A binder for this site on large ribosomal subunit protein uL22, from the PVC group, has to cover a greasy, mostly helical surface while accommodating the lysines and arginines around it. Nonpolar side chains like to be buried, whereas charged ones need water or a partner.

The target sequence: MEVIALTRNARMSAAKGRPIARACQGLKAADALKVVEFSPKKAAEIIRKTLLSAIANAKNNNGVADAANLTVKLCVFDESVRMRRYWPTARGSAHPIARRLCHCKIVLTDAKKESK

The starting design, a 94-residue minibinder: SFEEDFAEVLRFFYNIMKNFSPEMAEQIANNAREAFEYDFLHPETGLISIDDFYYLARLGGIPASKELLEEVSKNGDGLSFDDIIEFLRRLAQQ

Backbone model:
């Protein structure tokens, strides 16, 4: 069972958002919420909003009583195609960012363990 | 900017090292590895120079020392993601 939430029109650098969003993958939703508390303000706000929306969807549509214990299957923060950035000098202020096109997508899953 | 993004992501990892168990901190770092390497490290070597890292870390308020950076570096001229995480782990234990 999978539950999806999406936040569009995130105004933030994708380079900042990607590592933080990826850090949440594979964690329980409750643990992911704790992780975002240590994140930069804008990234934290967007990821938290999306994650809480996914938790609410799980409770409302799937009857999951402990939705915060679901596993984050996917947490991506992306605008289009990933672009590598390398600054051989200490200055990198000329990076063009398409700020209003960033999206945050979260998928929660029922991480049931099979008996062995 | 790149410099601000780099510094903010470093502070994020530093806070993770300080506030989560070693096992959780390792999992969180490994989850973020590919994105960090892709966005911030040299595409062919997977490294950032010690001098560049030192500047960026201090810009972000992380109390880096060149002695510690040279001690954790396994590549002489630069730092891999694993070197950066080890540096932050050691710093968080101080």
């Amino acid at each position: 069972m999978e539950v999806i939430a999406l936040t569009r029109n995130a105004r933030m650098s994708a380079a900042k958002g990607r590592p933080i969003a990826r850090a949440c993958q594979g964690l329980k939703a409750a643990d992911a919420l704790k992780v975002v508390e240590f994140s930069p303000k804008k990234a934290a706000e967007i990821i938290r909003k999306t994650l809480l929306s996914a938790i609410a969807n799980a409770k409302n549509n799937n009857g999951v009583a402990d939705a915060a214990n679901l596993t984050v299957k996917l947490c991506v923060f992306d605008e289009s195609v990933r672009m590598r950035r390398y600054w051989p000098t200490a200055r990198g202020s000329a990076h063009p960012i398409a700020r209003r096109l960033c999206h945050c997508k979260i998928v929660l899953t029922d991480a049931k363990k099979e008996s062995k | 900017s790149f410099e601000e993004d780099f510094a903010e992501v470093l502070r994020f990892f530093y806070n993770i090292m300080k506030n989560f168990s070693p096992e959780m901190a390792e999992q969180i770092a490994n989850n973020a590895r590919e994105a960090f390497e892709y966005d911030f490290l040299h595409p062919e070597t997977g490294l950032i120079s010690i001098d560049d890292f030192y500047y960026l870390a201090r810009l972000g308020g992380i109390p880096a020392s060149k002695e510690l950076l040279e001690e954790v570096s396994k590549n002489g001229d630069g730092l891999s993601f694993d070197d950066i995480i080890e540096f932050l782990r050691r710093l968080a234990q101080q």

All structures and verdicts here were computed, with no experiment behind them. Each round mutated the binder and compared it with the baseline, the best design so far.

Round 1 tried I28→W, which was far inferior by the score. I28, on the binder's second helix, had rested against the target's A23 and V35. With tryptophan there, no reliable complex was predicted, suggesting too little room for its double ring.

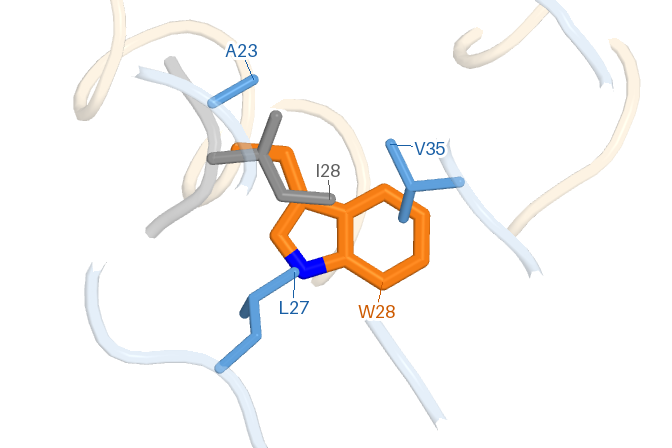
I28→W near the target's A23, L27 and V35, with the old side chain gray, the new one orange and target residues blue. Dashes in these pictures mark polar contacts in a single prediction; only those that persist from model to model count as bonds in the text.

In round 2, V9→E also scored far below the baseline. This first-helix valine had touched the target's K16 and P19, and the variant had no dependable pose. Despite the nearby lysine, a charge may be costly against proline's nonpolar ring.

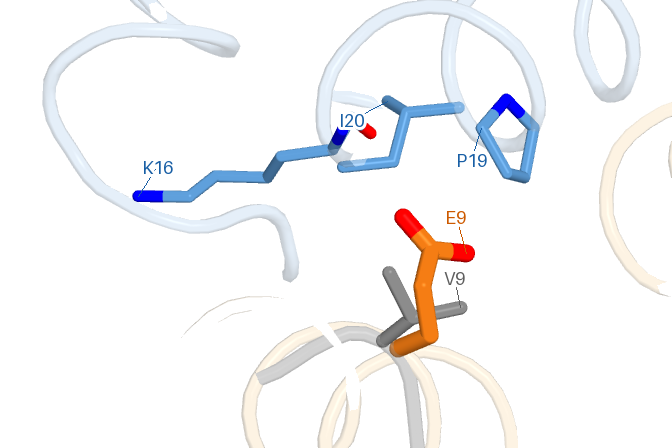
V9→E, overlaid on the earlier pose, near the target's K16, P19 and I20.

Round 3 combined E8→N + A32→G + F40→H and proved inferior. N8 kept contact with the target's P40 but lost the salt bridge to K16. G32 only grazed the target's P19 and A23, where alanine had nestled, and H40 loosened contact with its A15. Any of these could have mattered.

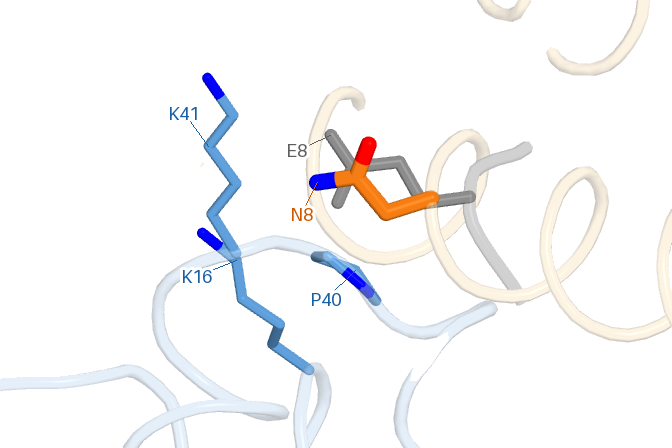
E8→N beside the target's K16, P40 and K41.

H42→E, in round 4, left the score about level and was not kept. Neither residue at this loop position held steady contact with the target. A new salt bridge from the binder's E34 to the target's R22 brought no evident benefit.

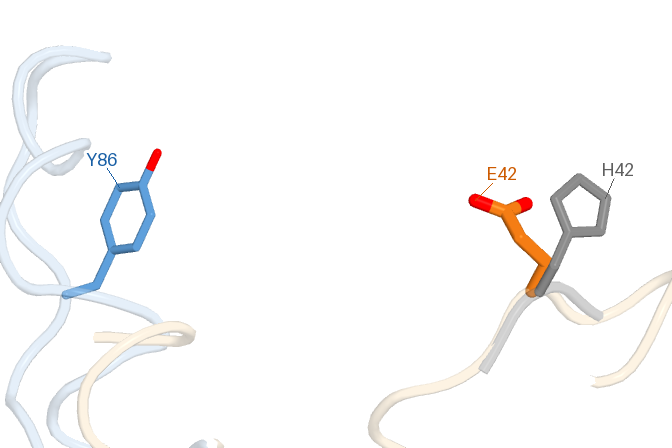
H42→E near the target's Y86.

Round 5's F12→P was inferior. From the first helix, F12 had spanned the target's I20, A23, V35, F38 and S39, of which proline reached only I20 and S39. The smaller ring probably left the patch underfilled, and proline also tends to disrupt helices.

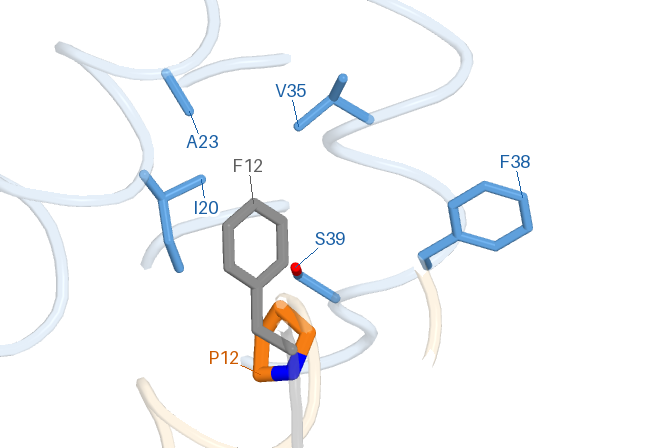
F12→P facing the target's I20, A23, V35, F38 and S39.

S1→N + F20→S + D52→L scored as inferior in round 6. The binder's loop residue F20 had lain against the target's K34, V35 and F38, and serine gave up those contacts. Positions 1 and 52 had made little or no contact, so the missing ring was the likeliest cause, though it was not tested alone.

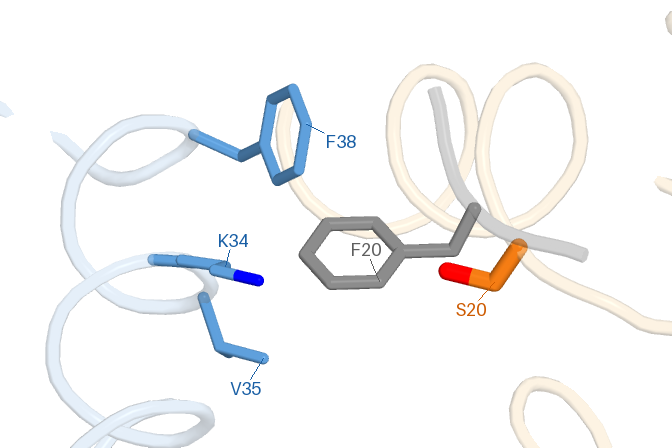
F20→S beside the target's K34, V35 and F38.

Round 7 made D39→E, which was superior by the score and became the baseline. Both acids, on the second helix, touched the target's A15 and formed a salt bridge with its R18. The contacts did not explain the gain, but glutamate's extra carbon may ease that pairing, and it generally suits helices better.

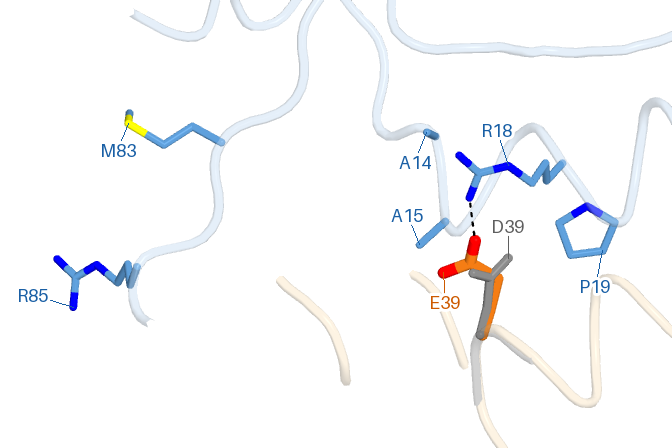
D39→E near the target's A15, R18 and P19.

F12→N + I28→Y + F36→I followed in round 8 and was far inferior. No trustworthy pose emerged. The mutations put a small polar group and a bulky ring at two binder positions that had shared the target's A23 and V35, while F36 had merely brushed its P19. The blame could not be divided.

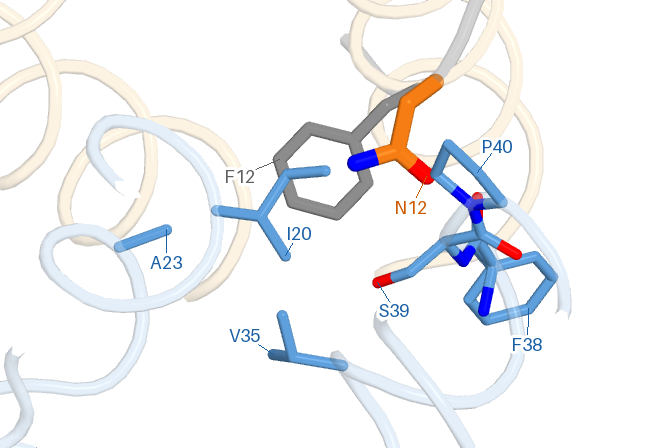
F12→N, overlaid on the earlier pose, near the target's I20, A23, V35 and F38.

The score judged round 9's F12→Y far inferior too. Tyrosine touched the same target residues as phenylalanine, so lost contacts were not the explanation. Its added hydroxyl may have been crowded, or buried without a hydrogen-bond partner.

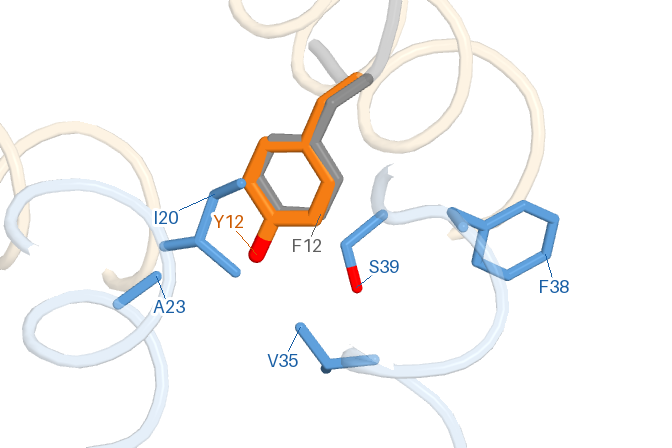
F12→Y against the target's I20, A23, V35, F38 and S39.

Round 10 brought A32→V + Y38→R + E39→D, a far inferior combination. V32 lost the target's P19, R38 put a positive charge near the target's R22, and D39 made no lasting contact. The binder's D5 also let go of the target's S13 and K16. Since aspartate had reached the target's R18 in the starting design, the other mutations probably disturbed the fit.

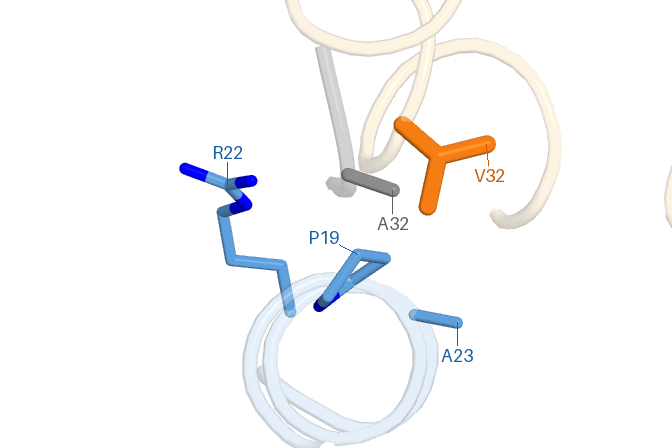
A32→V beside the target's P19, R22 and A23.

With A35→Y, round 11 gave an inferior design. Alanine and tyrosine both lay against the target's R18, P19 and R22. The ring found no new partners, hinting that a methyl group was enough on this stretch of the second helix.

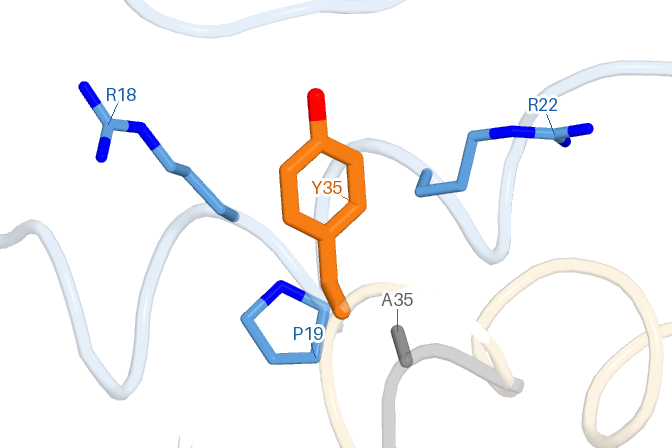
A35→Y against the target's R18, P19 and R22.

V9→M + I28→V + L47→K was inferior in round 12. M9 traded the target's K16 for I20, the shorter V28 only skimmed the target's A23 and V35, and position 47 stayed out of contact. New links to the target's R84 and R85 apparently did not compensate for looser packing and the lost hydrogen bond between the binder's D5 and the target's S13.

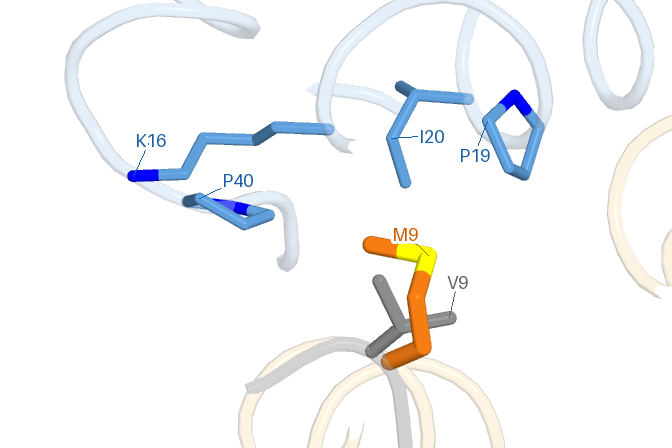
V9→M near the target's K16, P19 and I20, with the old binder overlaid on the new pose.

Round 13's M24→F scored about the same as the baseline, which stayed in place. Methionine, on the second helix, had touched the target's D31, whereas phenylalanine met its L27 and V35. Nonpolar partners suit that ring, yet they yielded no clear advantage.

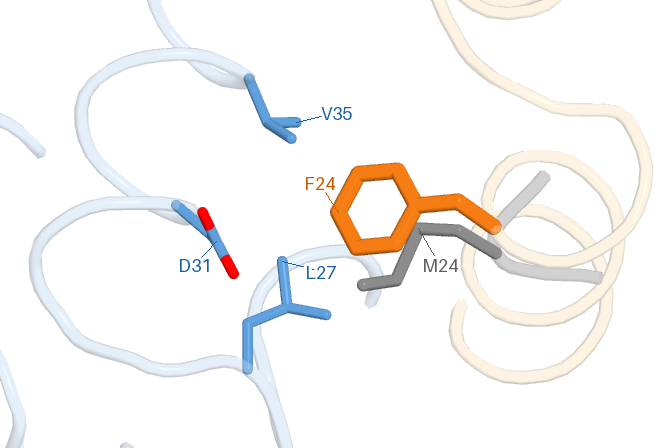
M24→F near the target's L27, D31 and V35, with the old binder overlaid on the new pose.

In round 14, E3→D + D52→Q + F81→Y was superior, and all three mutations entered the baseline. None of these positions, on the first, third and fifth helices, touched the target steadily before or after. An effect on the binder's own fold or charge was possible, but the contacts offered no explanation and no single mutation could be credited.

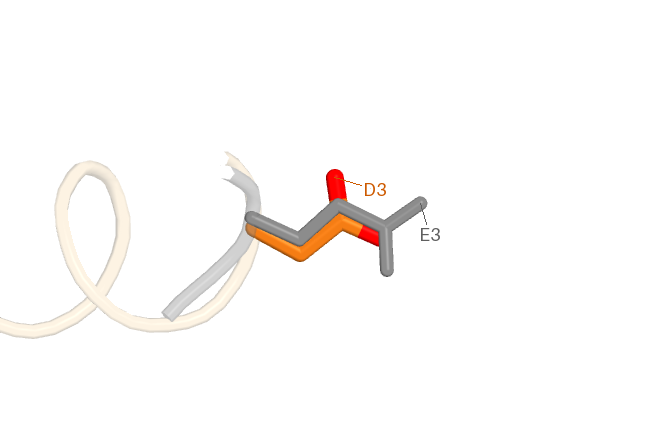
E3→D, with no target residue close enough to be drawn.

G60→A + K74→S + G78→K made essentially no difference to the score in round 15 and was set aside. Position 60, on the third helix, and the two loop positions had no persistent target contact in either design.

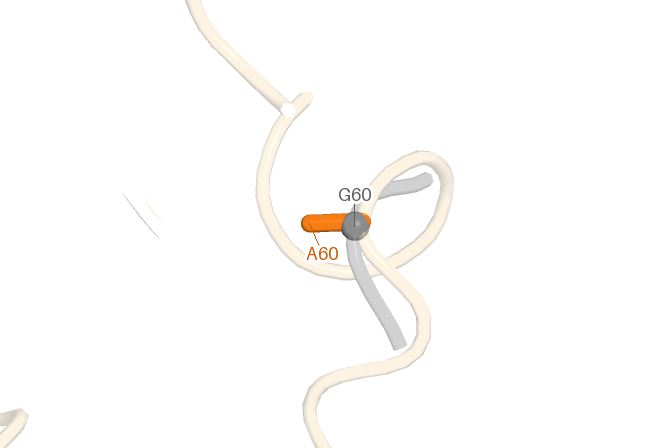
G60→A, with no target residue near enough to show.

Round 16 tested F12→M + A35→L + E39→R, and the result was inferior. M12 lacked the ring's contacts with the target's A23 and V35, while L35 kept alanine's partners. R39 hydrogen-bonded to the backbone of the target's A15 but, being positive, could not replace the salt bridge to its R18. Both losses plausibly contributed.

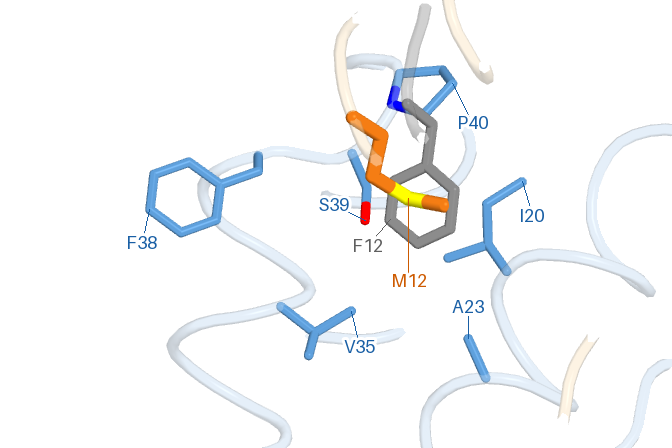
F12→M facing the target's I20, A23, V35, F38 and S39.

A far inferior score met A32→M + E39→M + I62→L in round 17. M32 still touched the target's P19 and A23, uncharged M39 lost the bridge to its R18, and position 62 made no steady contact. The binder's E8 switched from the target's K16 to K41, suggesting that the first helix had shifted.

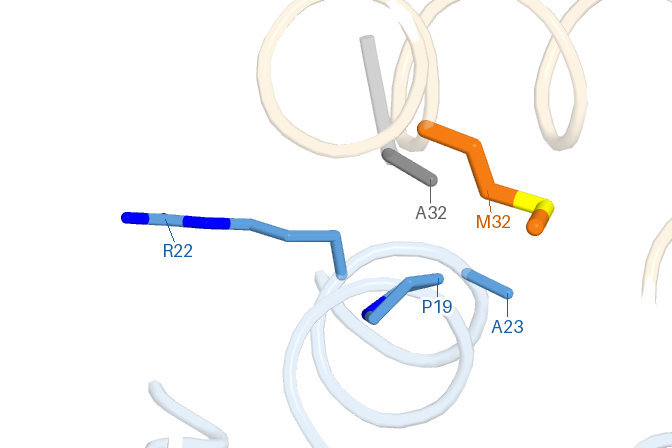
A32→M beside the target's P19, R22 and A23.

Round 18's D5→E + F12→Y + A35→L was far inferior as well. Its pose was too uncertain to interpret. The binder's D5 had hydrogen-bonded to the target's S13 and paired with its K16, but tyrosine at 12 had already been very costly alone, so little could be concluded about the other two mutations.

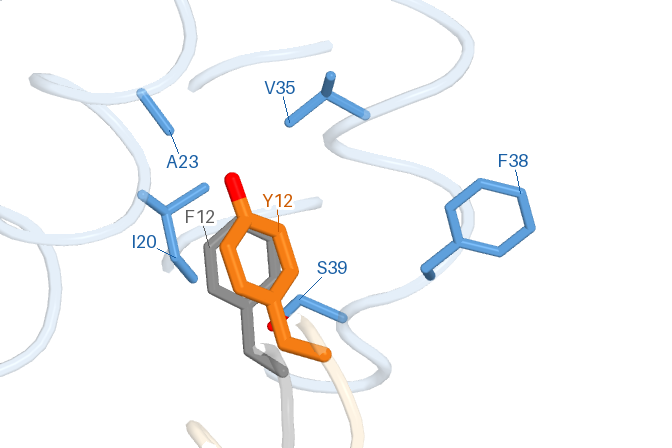
F12→Y near the target's I20, A23, V35, F38 and S39.

A32→L, in round 19, scored as far inferior. Leucine retained alanine's contacts with the target's P19 and A23, but the binder's D5 lost its hydrogen bond to the target's S13, and E8 its salt bridge to the target's K16. The extra bulk probably wedged the surfaces apart, consistent with the slipped first-helix contacts in the valine and methionine variants.

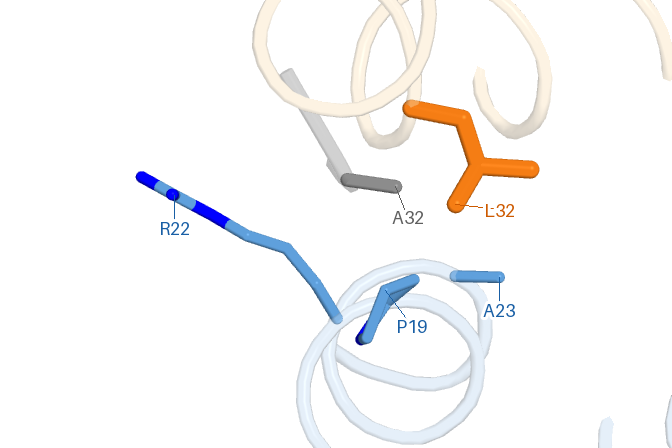
A32→L against the target's P19, R22 and A23.

The best design overall came from round 14 and carried E3→D + D39→E + D52→Q + F81→Y. It was far superior to the start by the score, with a confidently predicted interface.

The final sequence: SFDEDFAEVLRFFYNIMKNFSPEMAEQIANNAREAFEYEFLHPETGLISIDQFYYLARLGGIPASKELLEEVSKNGDGLSYDDIIEFLRRLAQQ

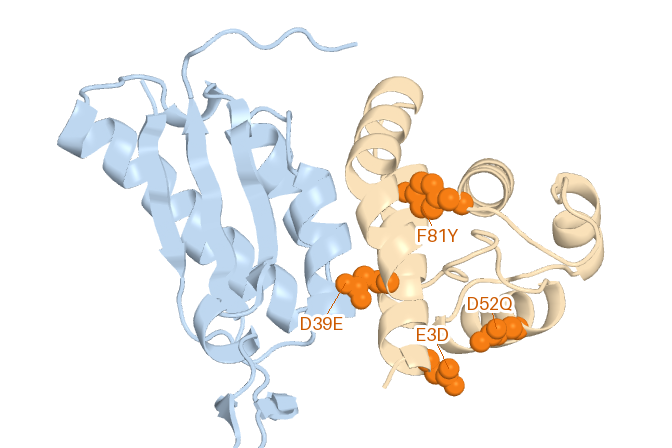
The whole final complex, with the target pale blue, the binder pale orange and side chains that differ from the start as orange spheres.

The predictions favored a binder whose first two helices fitted closely over the target's nonpolar patch. Phenylalanine was preferred at binder position 12, against the target's I20, A23, V35 and F38, with F20 apparently helping alongside. Medium-sized nonpolar residues suited binder positions 9 and 28, as valine and isoleucine, and alanine suited 32 and 35, facing the target's P19.

Around this core, the predictions favored acids matched to the target's positive charges: D5 and E8 for its K16, and glutamate at 39 for its R18. The binder's N31 also hydrogen-bonded to the target's backbone, though it was never varied. The changes to avoid were extra bulk at binder positions 28, 32 and 35, a charge at 9, a hydroxyl or proline at 12 and, less certainly, removing the ring at 20 or the acids at 8 and 39.